A histidine in a loop, flanked by a glutamate and a glycine, was the most distinctive residue of this site on a carboxypeptidase-like regulatory domain-containing protein from Chitinophagaceae. The binder was a nanobody.

Target sequence: MQNKQLLFVLLILFFSSRGIAQADSRTLTGIVTTEHGTPIEGVSVQIKGKRYFSGSQADGIYYIPVKESDSVLVFRYAGYNTQEVKITGEREYNISLRKKTPQFASSFR

Starting nanobody: QVQLVESGGGLVQAGGSLRLSCAASGFTSSIFLMAWYRQAPGKEREWVAAIKVSSGDTKYADSVKGRFTISRDNAKNTVYLQMNSLKPEDTAVYYCYVVRRGIYWGQGTQVTVSA

In silico complex, binder last:
């Protein structure tokens, strides 16, 4: 009986400590569009150098949690130029993506 | 509270000019992009021109390049479309379009170009 109550108290305190240690994260948001202003669904939004990423929704809006140590967002979509954006102090980052122009294999020249 | 007020449409002969305006109000933070779309009878709405507010960068549909100019007045959140060398195929309802964490459409202004 008391061991179960002690275990519950320890688990609650343990989770509370972990929650406090993660309280420095914040959520960035914005809209991803074409150069015409058309929202793009399914754009990959990733913190540079990390495996975690989010996606833009049907309205082009995305949400991505970041930490103070995170410095660059990377926006990727098939057929569009990848865009990197420095994280400053703002909460909202709105991005337009440019379609790739057909490229001849210049790296082979 | 967001309002888009379009003006400047009308009837003009081919080769003529019109200047459309769209005044945007009620936005509490910076607008990202302003644009014009148009819809001719029986056709889908099509993009005409866009301007990114912070950079001033402009883009145009191929059908209007060299004839139309999009611009803005930073002080008033107003976007303009100067339409020169108008053709009958430019006849449409022209819509103001604003992007800021969401999409906002104007009511449209009719442009009619007679041969």
């Amino acid at each position: 009986m008391q061991n179960k109550q002690l275990l519950f108290v320890l688990l609650i305190l343990f989770f509370s400590s972990r929650g406090i240690a993660q309280a420095d994260s914040r959520t960035l948001t914005g809209i991803v569009t074409t150069e015409h202003g058309t929202p793009i669904e399914g754009v990959s939004v990733q913190i540079k150098g990390k495996r975690y990423f989010s996606g833009s929704q049907a309205d082009g809006i995305y949400y991505i949690p970041v930490k103070e140590s995170d410095s660059v967002l990377v926006f990727r979509y098939a057929g569009y130029n990848t865009q990197e954006v420095k994280i400053t102090g703002e909460r909202e980052y709105n991005i337009s993506l440019r379609k790739k122009t057909p490229q001849f294999a210049s790296s082979f020249r | 509270q967001v309002q888009l007020v379009e003006s400047g449409g009308g009837l003009v002969q081919a080769g003529g000019s019109l200047r459309l305006s769209c005044a945007a109000s009620g936005f509490t933070s910076s607008i990202f992009l302003m644009a014009w779309y148009r819809q001719a009878p029986g056709k889908e709405r099509e993009w005409v021109a866009a301007i990114k507010v912070s950079s001033g960068d402009t883009k145009y549909a191929d059908s209007v390049k060299g004839r139309f100019t999009i611009s803005r007045d930073n002080a008033k959140n107003t976007v303009y479309l100067q339409m020169n060398s108008l053709k009958p195929e430019d006849t449409a309802v022209y819509y103001c379009y604003v992007v800021r964490r969401g999409i906002y459409w104007g009511q449209g202004t009719q442009v009619t170009v007679s041969a």

Both chains are numbered sequentially, with no antibody numbering scheme. All structures were computed, and every effect on binding came from a calculation rather than a measurement.

In the starting model, the nanobody's framework met that histidine, the target's His36: Trp47 lay against it and Tyr37 hydrogen-bonded to its backbone. Leu33 in CDR1 and Tyr97, Val99 and Ile103 in CDR3 covered the same target loop as far as Pro39. The binder's Phe32 and Lys52 reached the target strand carrying Ser96, its Arg101 reached Thr29, Tyr63 and Glu92, and its Lys59 paired with Glu35.

Each mutant carried two swaps in the nanobody and was compared with the baseline, the best design up to that point. Swaps were carried forward only when a mutant became the baseline.

## Mutant 1: L33M and S55D

Together, L33M in CDR1 and S55D in CDR2 were predicted to improve binding, and this mutant became the baseline. Leu33 had rested on the target's His36 and Gly37, whereas Met33 rested on Gly37 alone. Neither serine nor aspartate at binder position 55 made a lasting contact. The binder's Arg101 gained a hydrogen bond to the target's Thr29, which may have helped, but the contacts did not reveal which swap mattered.

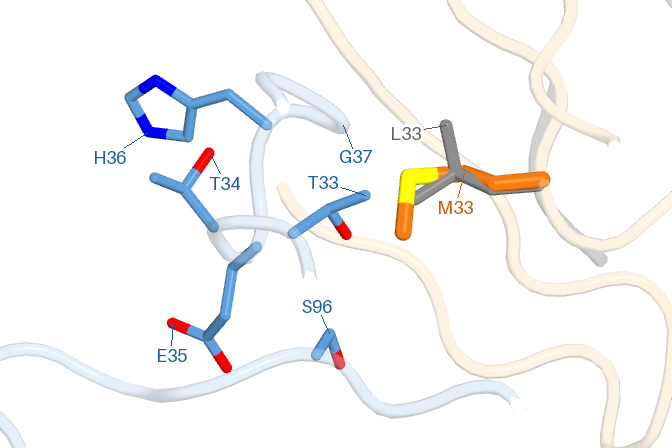
L33M beside the target's Glu35, His36 and Gly37, with the old side chain in gray, the new one in orange and target residues in blue. Throughout, dashed lines are the polar contacts of just the one model drawn; only those that persist from model to model count as bonds in the text.

## Mutant 2: Y97W and V99P

The CDR3 swaps Y97W and V99P were predicted to diminish binding sharply. Tyr97 had lain against the target's Gly37 and hydrogen-bonded to its backbone, while Val99 had touched Ile31 and Gly37. The mutant could not be placed reliably on the target. Tryptophan lacks tyrosine's hydroxyl and proline constrains the backbone, so either could have spoiled the fit.

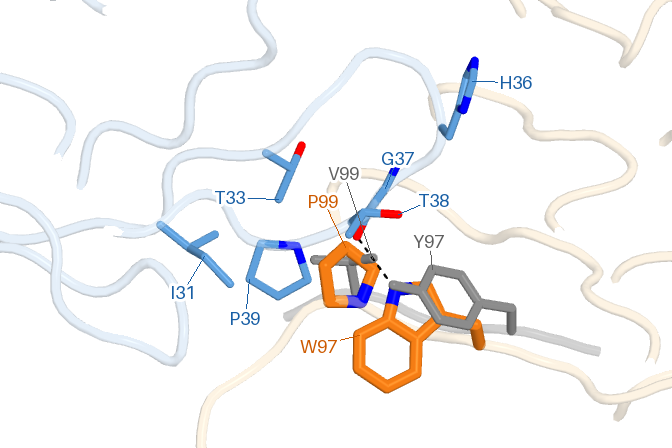
Y97W and V99P with the target's Ile31, Gly37 and Pro39.

## Mutant 3: K59Y and I103F

Predicted affinity decreased with K59Y in CDR2 and I103F in CDR3. Lys59 had formed a salt bridge with the target's Glu35, which the uncharged Tyr59 could only lean against. Phe103 kept isoleucine's contact with the target's Pro39 and also reached its Asp59, while the binder's Met33 came away from Gly37. Aromatic rings beside carboxylates were probably poor compensation for the lost charge pair.

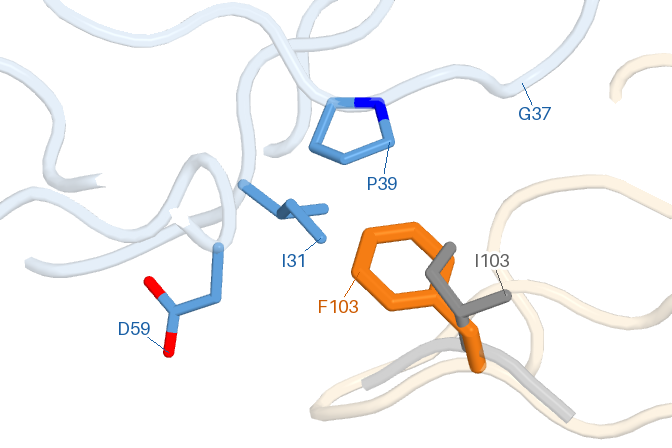
I103F near the target's Pro39 and Asp59.

## Mutant 4: M33L and V53T

Combining M33L in CDR1 with V53T in CDR2 was expected to hurt badly. Met33 had sat on the target's Gly37, Val53 had made no persistent contact, and no trustworthy complex emerged for the mutant. Since leucine had worked at binder position 33 in the starting model, suspicion fell on the more polar Thr53 or on the combination. The contacts alone did not explain so large a loss.

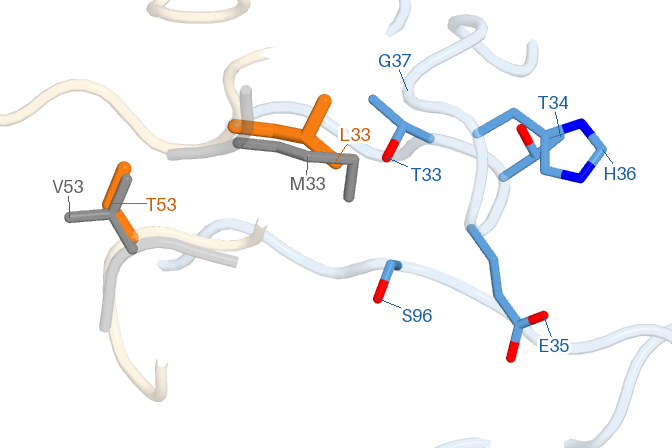
M33L and V53T, shown with the target's Glu35, His36, Gly37 and Ser96.

## Mutant 5: Y97T and R101N

Y97T and R101N, both in CDR3, were predicted to impair binding. The short Thr97 lost tyrosine's hold on the target's Gly37. Asn101 stayed against Glu92 but traded arginine's hydrogen bonds with Thr29 and Tyr63 for one with the backbone of the target's Gly30. The binder's Ala50 now touched His36, yet the new contacts apparently did not make up for the reach of the longer side chains.

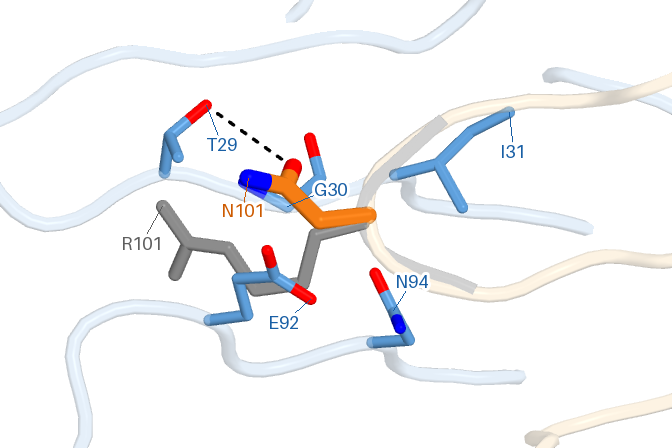
R101N near the target's Thr29, Gly30 and Glu92, with the old binder superimposed on the new pose.

## Mutant 6: A35M and R101Y

A35M in CDR1 with R101Y in CDR3 was predicted to be very damaging. The binder's Ala35 had had no regular target partner, whereas Arg101 had hydrogen-bonded to the target's Thr29 and Tyr63 and lain against Glu92. The mutant's placement was uncertain. Tyrosine removed a positive charge beside a glutamate, and methionine may have crowded a space suited to alanine.

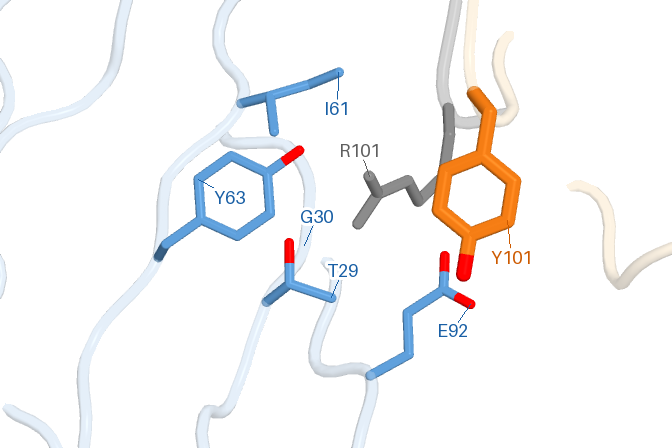
R101Y with the target's Thr29, Tyr63 and Glu92, the mutant overlaid on the baseline pose.

## Mutant 7: A35Y and Y97L

With A35Y in CDR1 and Y97L in CDR3, predicted affinity fell steeply, and the model offered no dependable binding mode. Leucine's side chain could not reproduce Tyr97's hydrogen bond to the backbone of the target's Gly37. Tyr35 also added considerable bulk where alanine had made no steady contact, so the loss could have come from either position.

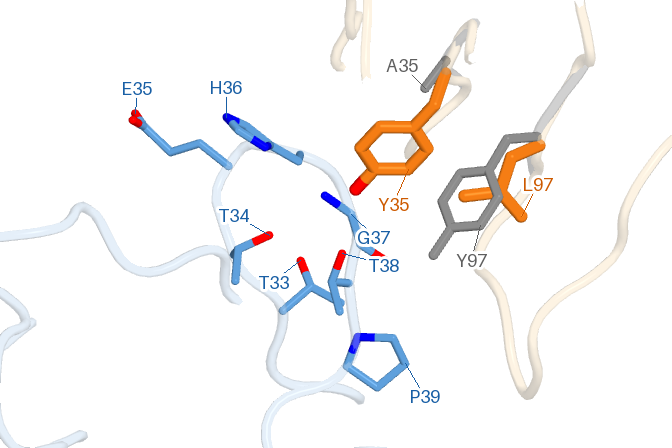
A35Y and Y97L along the target loop from Glu35 to Pro39, the mutant overlaid on the baseline pose.

## Mutant 8: R101F and G102R

The neighboring CDR3 swaps R101F and G102R were predicted to diminish binding. Phe101 lay across the target's Thr29, Gly30, Ile61 and Glu92 but could not make arginine's hydrogen bonds to Thr29 and Tyr63. Gly102 had grazed the target's Ile31, Arg102 found no partner, and the binder's Val99 left Gly37. The patch thus had room for a ring, but moving the charge along the loop did not appear to replace the polar contacts.

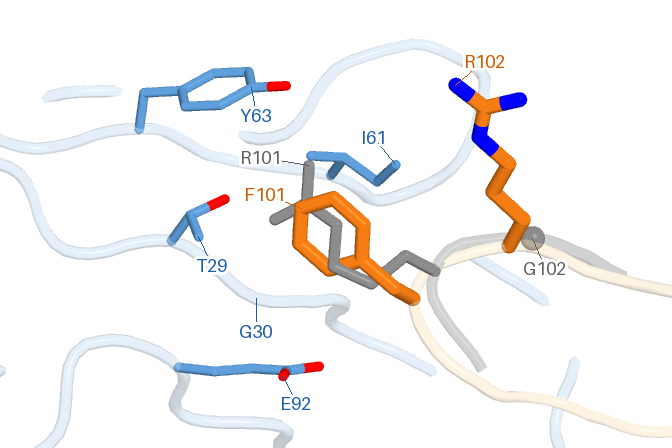
R101F and G102R with the target's Thr29, Gly30, Ile61, Tyr63 and Glu92.

## Mutant 9: K52N and Y97R

K52N in CDR2 and Y97R in CDR3 were expected to hurt severely. Lys52 had hydrogen-bonded to the target's Ser96, and Tyr97 to the backbone of Gly37. No convincing complex was obtained after the swaps. Asparagine may have been too short to reach the serine, and arginine, although a hydrogen-bond donor, brought charge and flexibility where a rigid ring had lain.

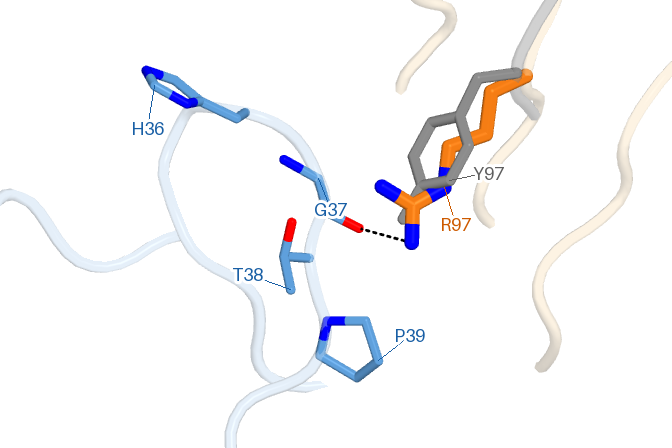
Y97R beside the target's His36, Gly37, Thr38 and Pro39.

## Mutant 10: F32E and R101E

A large drop in predicted affinity followed F32E in CDR1 and R101E in CDR3, leaving the binding mode unresolved. Phe32 had covered the target's Asn94, Ile95 and Ser96, a stretch where a carboxylate would probably be costly to bury. Glu101 reversed the charge of a residue that had lain against the target's Glu92, making repulsion another plausible cause.

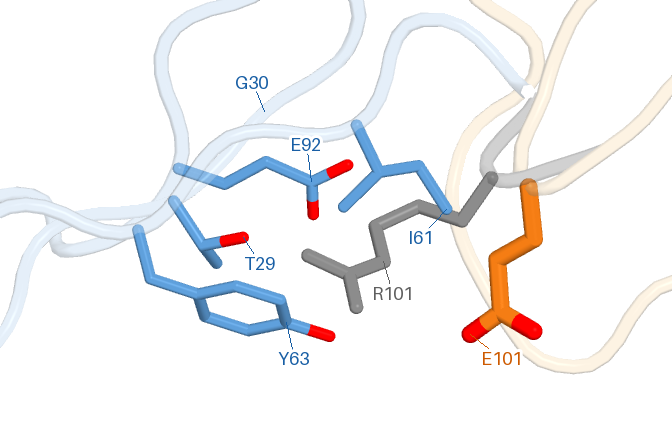
R101E with the target's Thr29, Tyr63 and Glu92, the mutant overlaid on the baseline pose.

## Mutant 11: F32I and G102D

F32I in CDR1 plus G102D in CDR3 was predicted to impair binding greatly, with no credible docked structure. Isoleucine kept position 32 hydrophobic but lacked the flat face that phenylalanine had presented to the target's Asn94, Ile95 and Ser96. Gly102 had only brushed the target's Ile31, though aspartate there could have restricted the CDR3 backbone or added unwelcome charge near an acidic site.

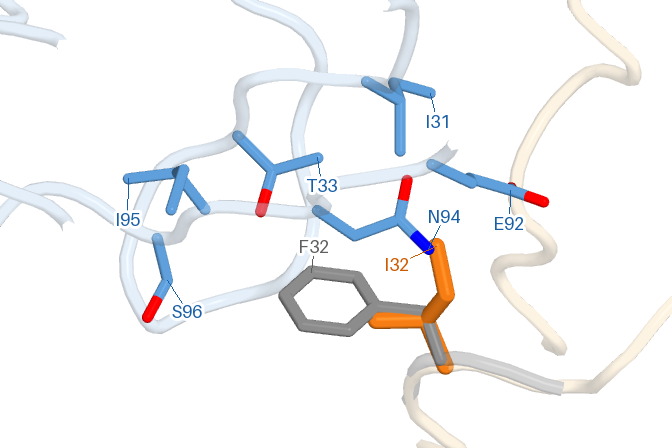
F32I near the target's Asn94, Ile95 and Ser96, the mutant overlaid on the baseline pose.

## Mutant 12: S54K and R100G

S54K in CDR2 and R100G in CDR3 were predicted to boost binding, and both passed into a new baseline. Ser54 had made no lasting contact, but the longer, positive Lys54 formed a salt bridge with the target's Glu90. Gly100, like the arginine before it, only skimmed Ile31. The binder's Ser30 gained a hydrogen bond to Glu92, while its Arg101 stopped resting on Thr29. The new charge pair was the likeliest explanation, although it was not tested alone.

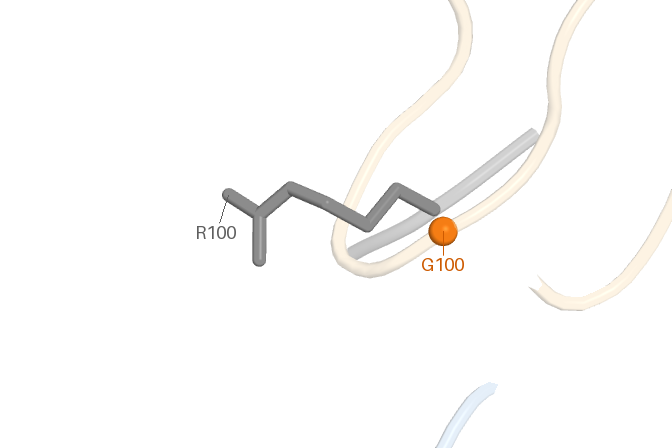
R100G, with no target residue near enough to be drawn.

## Mutant 13: A50K and V99L

Introducing A50K in CDR2 and V99L in CDR3 was predicted to be highly damaging. Ala50 had been in marginal contact with the target's Glu35, and Val99 had fitted against Ile31 and Gly37. Although lysine might seem a natural partner for that glutamate, the mutant had no reliable position on the target. Both swaps enlarged side chains close to the target surface, which suggested crowding.

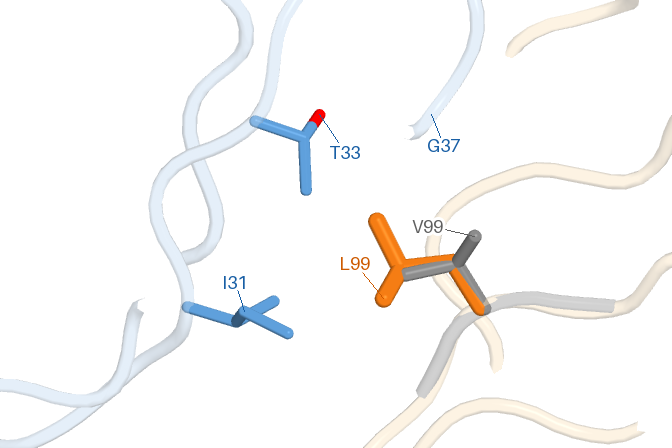
V99L with the target's Ile31, Thr33 and Gly37, the mutant overlaid on the baseline pose.

## Mutant 14: G100T and I103T

Predicted affinity increased with G100T and I103T in CDR3, making this mutant the baseline. Thr100 hardly touched the target's Ile31, much as glycine had, and Thr103 preserved isoleucine's contact with Pro39. The binder's Ser30 lost its hydrogen bond to Glu92. These contacts did not account for the gain. Threonine's branched shape may have steadied the loop, or its polarity may have suited partly exposed positions.

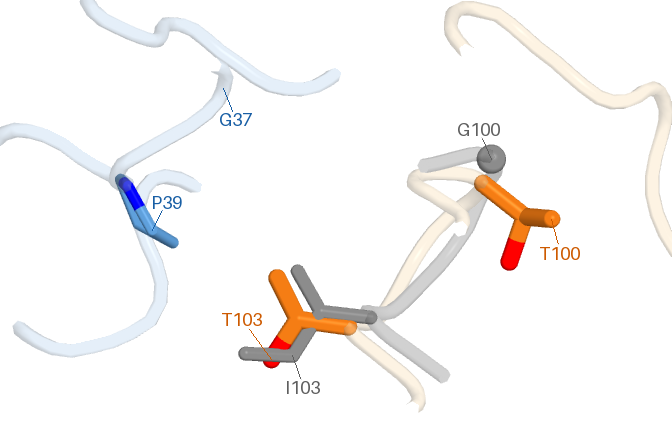
G100T and I103T, shown with the target's Gly37 and Pro39.

## Mutant 15: F32L and G102Q

F32L in CDR1 and G102Q in CDR3 were expected to hurt considerably, and the modelled complex could not be trusted. Leucine, like isoleucine earlier, may have been unable to match the ring's spread over the target's Asn94, Ile95 and Ser96. Glutamine also replaced a flexible glycine that had made only glancing contact with Ile31, so the two effects could not be separated.

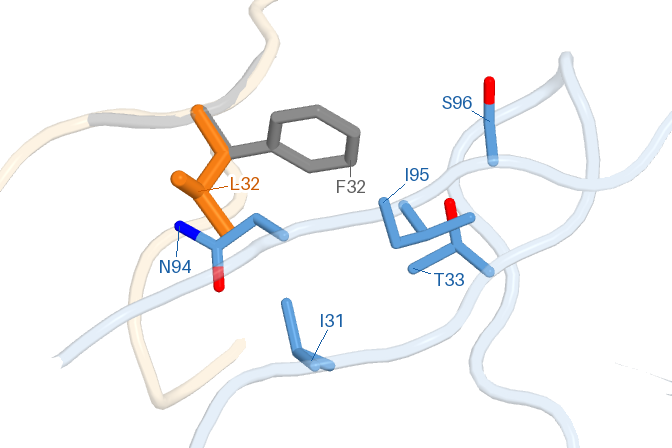
F32L near the target's Asn94, Ile95 and Ser96, the mutant overlaid on the baseline pose.

## Mutant 16: S30F and Y97V

Pairing S30F in CDR1 with Y97V in CDR3 was predicted to diminish binding drastically. No well-supported arrangement was found. The binder's Ser30 had been at the fringe of the target's Glu92, an unpromising neighbor for a large nonpolar ring. Valine had neither the length nor the hydroxyl to copy Tyr97's contacts with the target's Gly37.

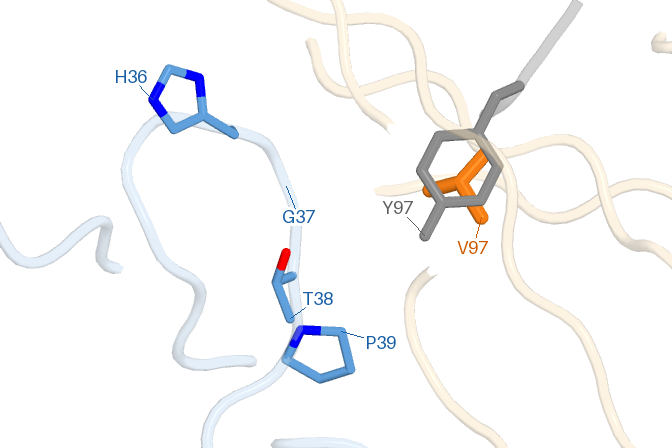
Y97V beside the target's His36, Gly37, Thr38 and Pro39.

## Mutant 17: F32I and T100S

Predicted affinity dropped heavily with F32I in CDR1 and T100S in CDR3, again without a reliable complex. T100S was a modest change at a position that scarcely met the target's Ile31 and had already accommodated arginine, glycine and threonine. The likelier cause was the removal of Phe32's ring from the target's Asn94, Ile95 and Ser96.

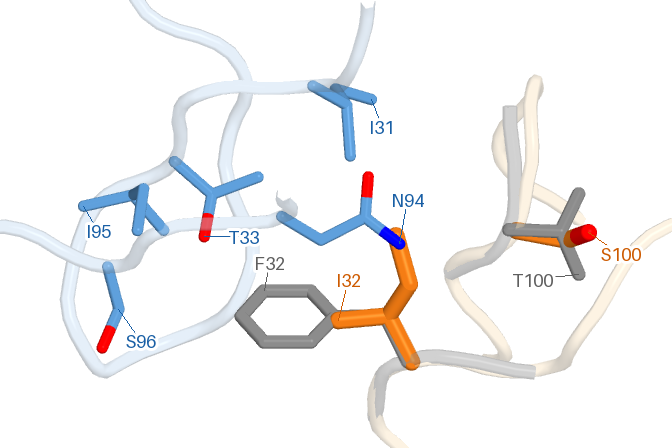
F32I and T100S with the target's Ile31, Asn94, Ile95 and Ser96, the mutant overlaid on the baseline pose.

## Mutant 18: S30A and Y97N

S30A in CDR1 and Y97N in CDR3 were predicted to impair binding severely. Ala30 lost serine's faint contact with the target's Glu92. Asn97 merely grazed His36, without tyrosine's packing or hydrogen bond at Gly37. The nanobody shifted on the target, and its Arg101 lost a salt bridge that it had made with Glu92 in the baseline. A polar group on a short side chain was apparently no substitute for the tyrosine.

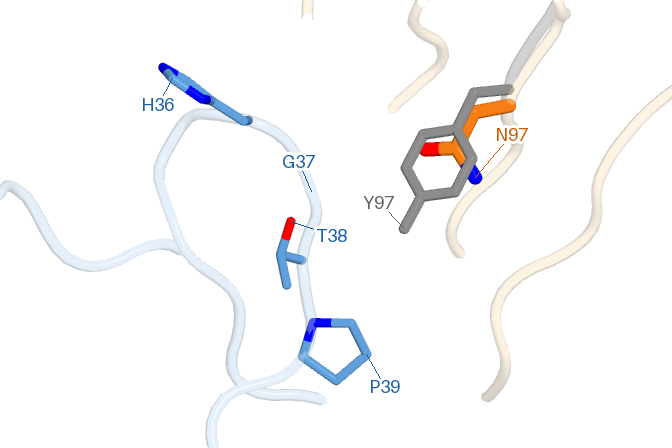
Y97N beside the target's His36, Gly37, Thr38 and Pro39.

## Mutant 19: Y97T and V99A

The CDR3 swaps Y97T and V99A were predicted to be strongly damaging. Thr97 no longer held the target's Gly37, and Ala99 only brushed the target's Thr33 and Gly37, where valine had fitted against Ile31 and Gly37. The binder's Tyr37 gained a hydrogen bond to Thr38, but its Lys54 parted from Glu90, and its Arg101 lost both the Ile61 contact and the Glu92 salt bridge. Shrinking both side chains seemed to loosen the wider interface.

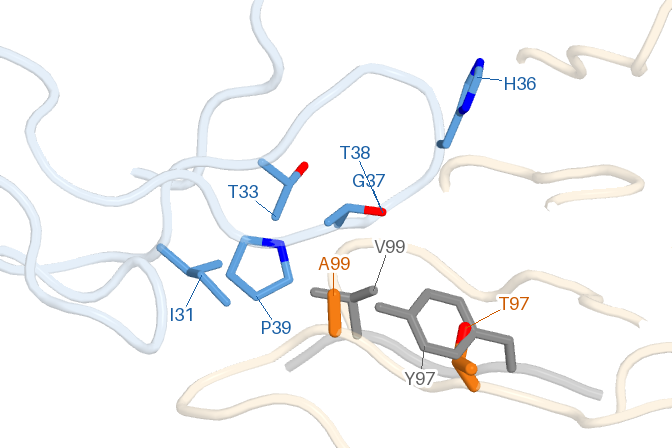
Y97T and V99A with the target's Ile31, Thr33, His36 and Gly37.

## What this target wanted from a binder

Mutant 14 was the best design overall, with a confidently modelled interface and a large predicted improvement in binding over the start. It differed from the starting nanobody by L33M, S54K, S55D, R100T and I103T.

Final nanobody: QVQLVESGGGLVQAGGSLRLSCAASGFTSSIFMMAWYRQAPGKEREWVAAIKVKDGDTKYADSVKGRFTISRDNAKNTVYLQMNSLKPEDTAVYYCYVVTRGTYWGQGTQVTVSA

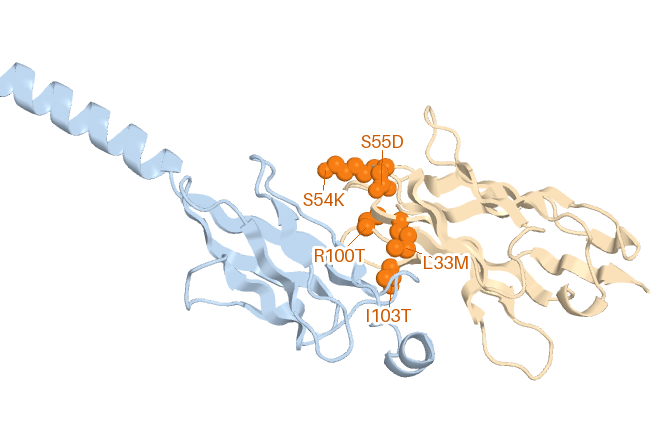
The whole final complex, with the target in pale blue, the binder in pale orange and side chains that differ from the start as orange spheres.

The predictions favored a close fit around the target loop from His36 to Pro39. The binder's Tyr37 and Trp47 held His36, while Met33, Tyr97 and a compact, branched Val99 covered Gly37. A glycine leaves its backbone accessible, which probably suited tyrosine's combination of a flat ring and a hydrogen-bonding tip. Threonine at binder position 103 was enough to cover Pro39.

Beyond that loop, the predictions favored an aromatic Phe32 over the target's Asn94 to Ser96, with Lys52 bonding to Ser96. They also favored long, positive side chains facing the target's glutamates: Lys54 for Glu90, and Arg101 for Glu92, where it could also hydrogen-bond to Thr29 and Tyr63.

Every mutant that replaced the binder's Phe32, Tyr97, Val99, Arg101 or Gly102 was predicted to bind less well, as was every one that enlarged its Ala35 or Ala50. Because swaps came in pairs, none of these was proven essential alone. The predictions nevertheless favored keeping those residues, avoiding added bulk close to the His36 loop or negative charge facing Glu92, and varying peripheral binder positions such as 54, 55 and 100.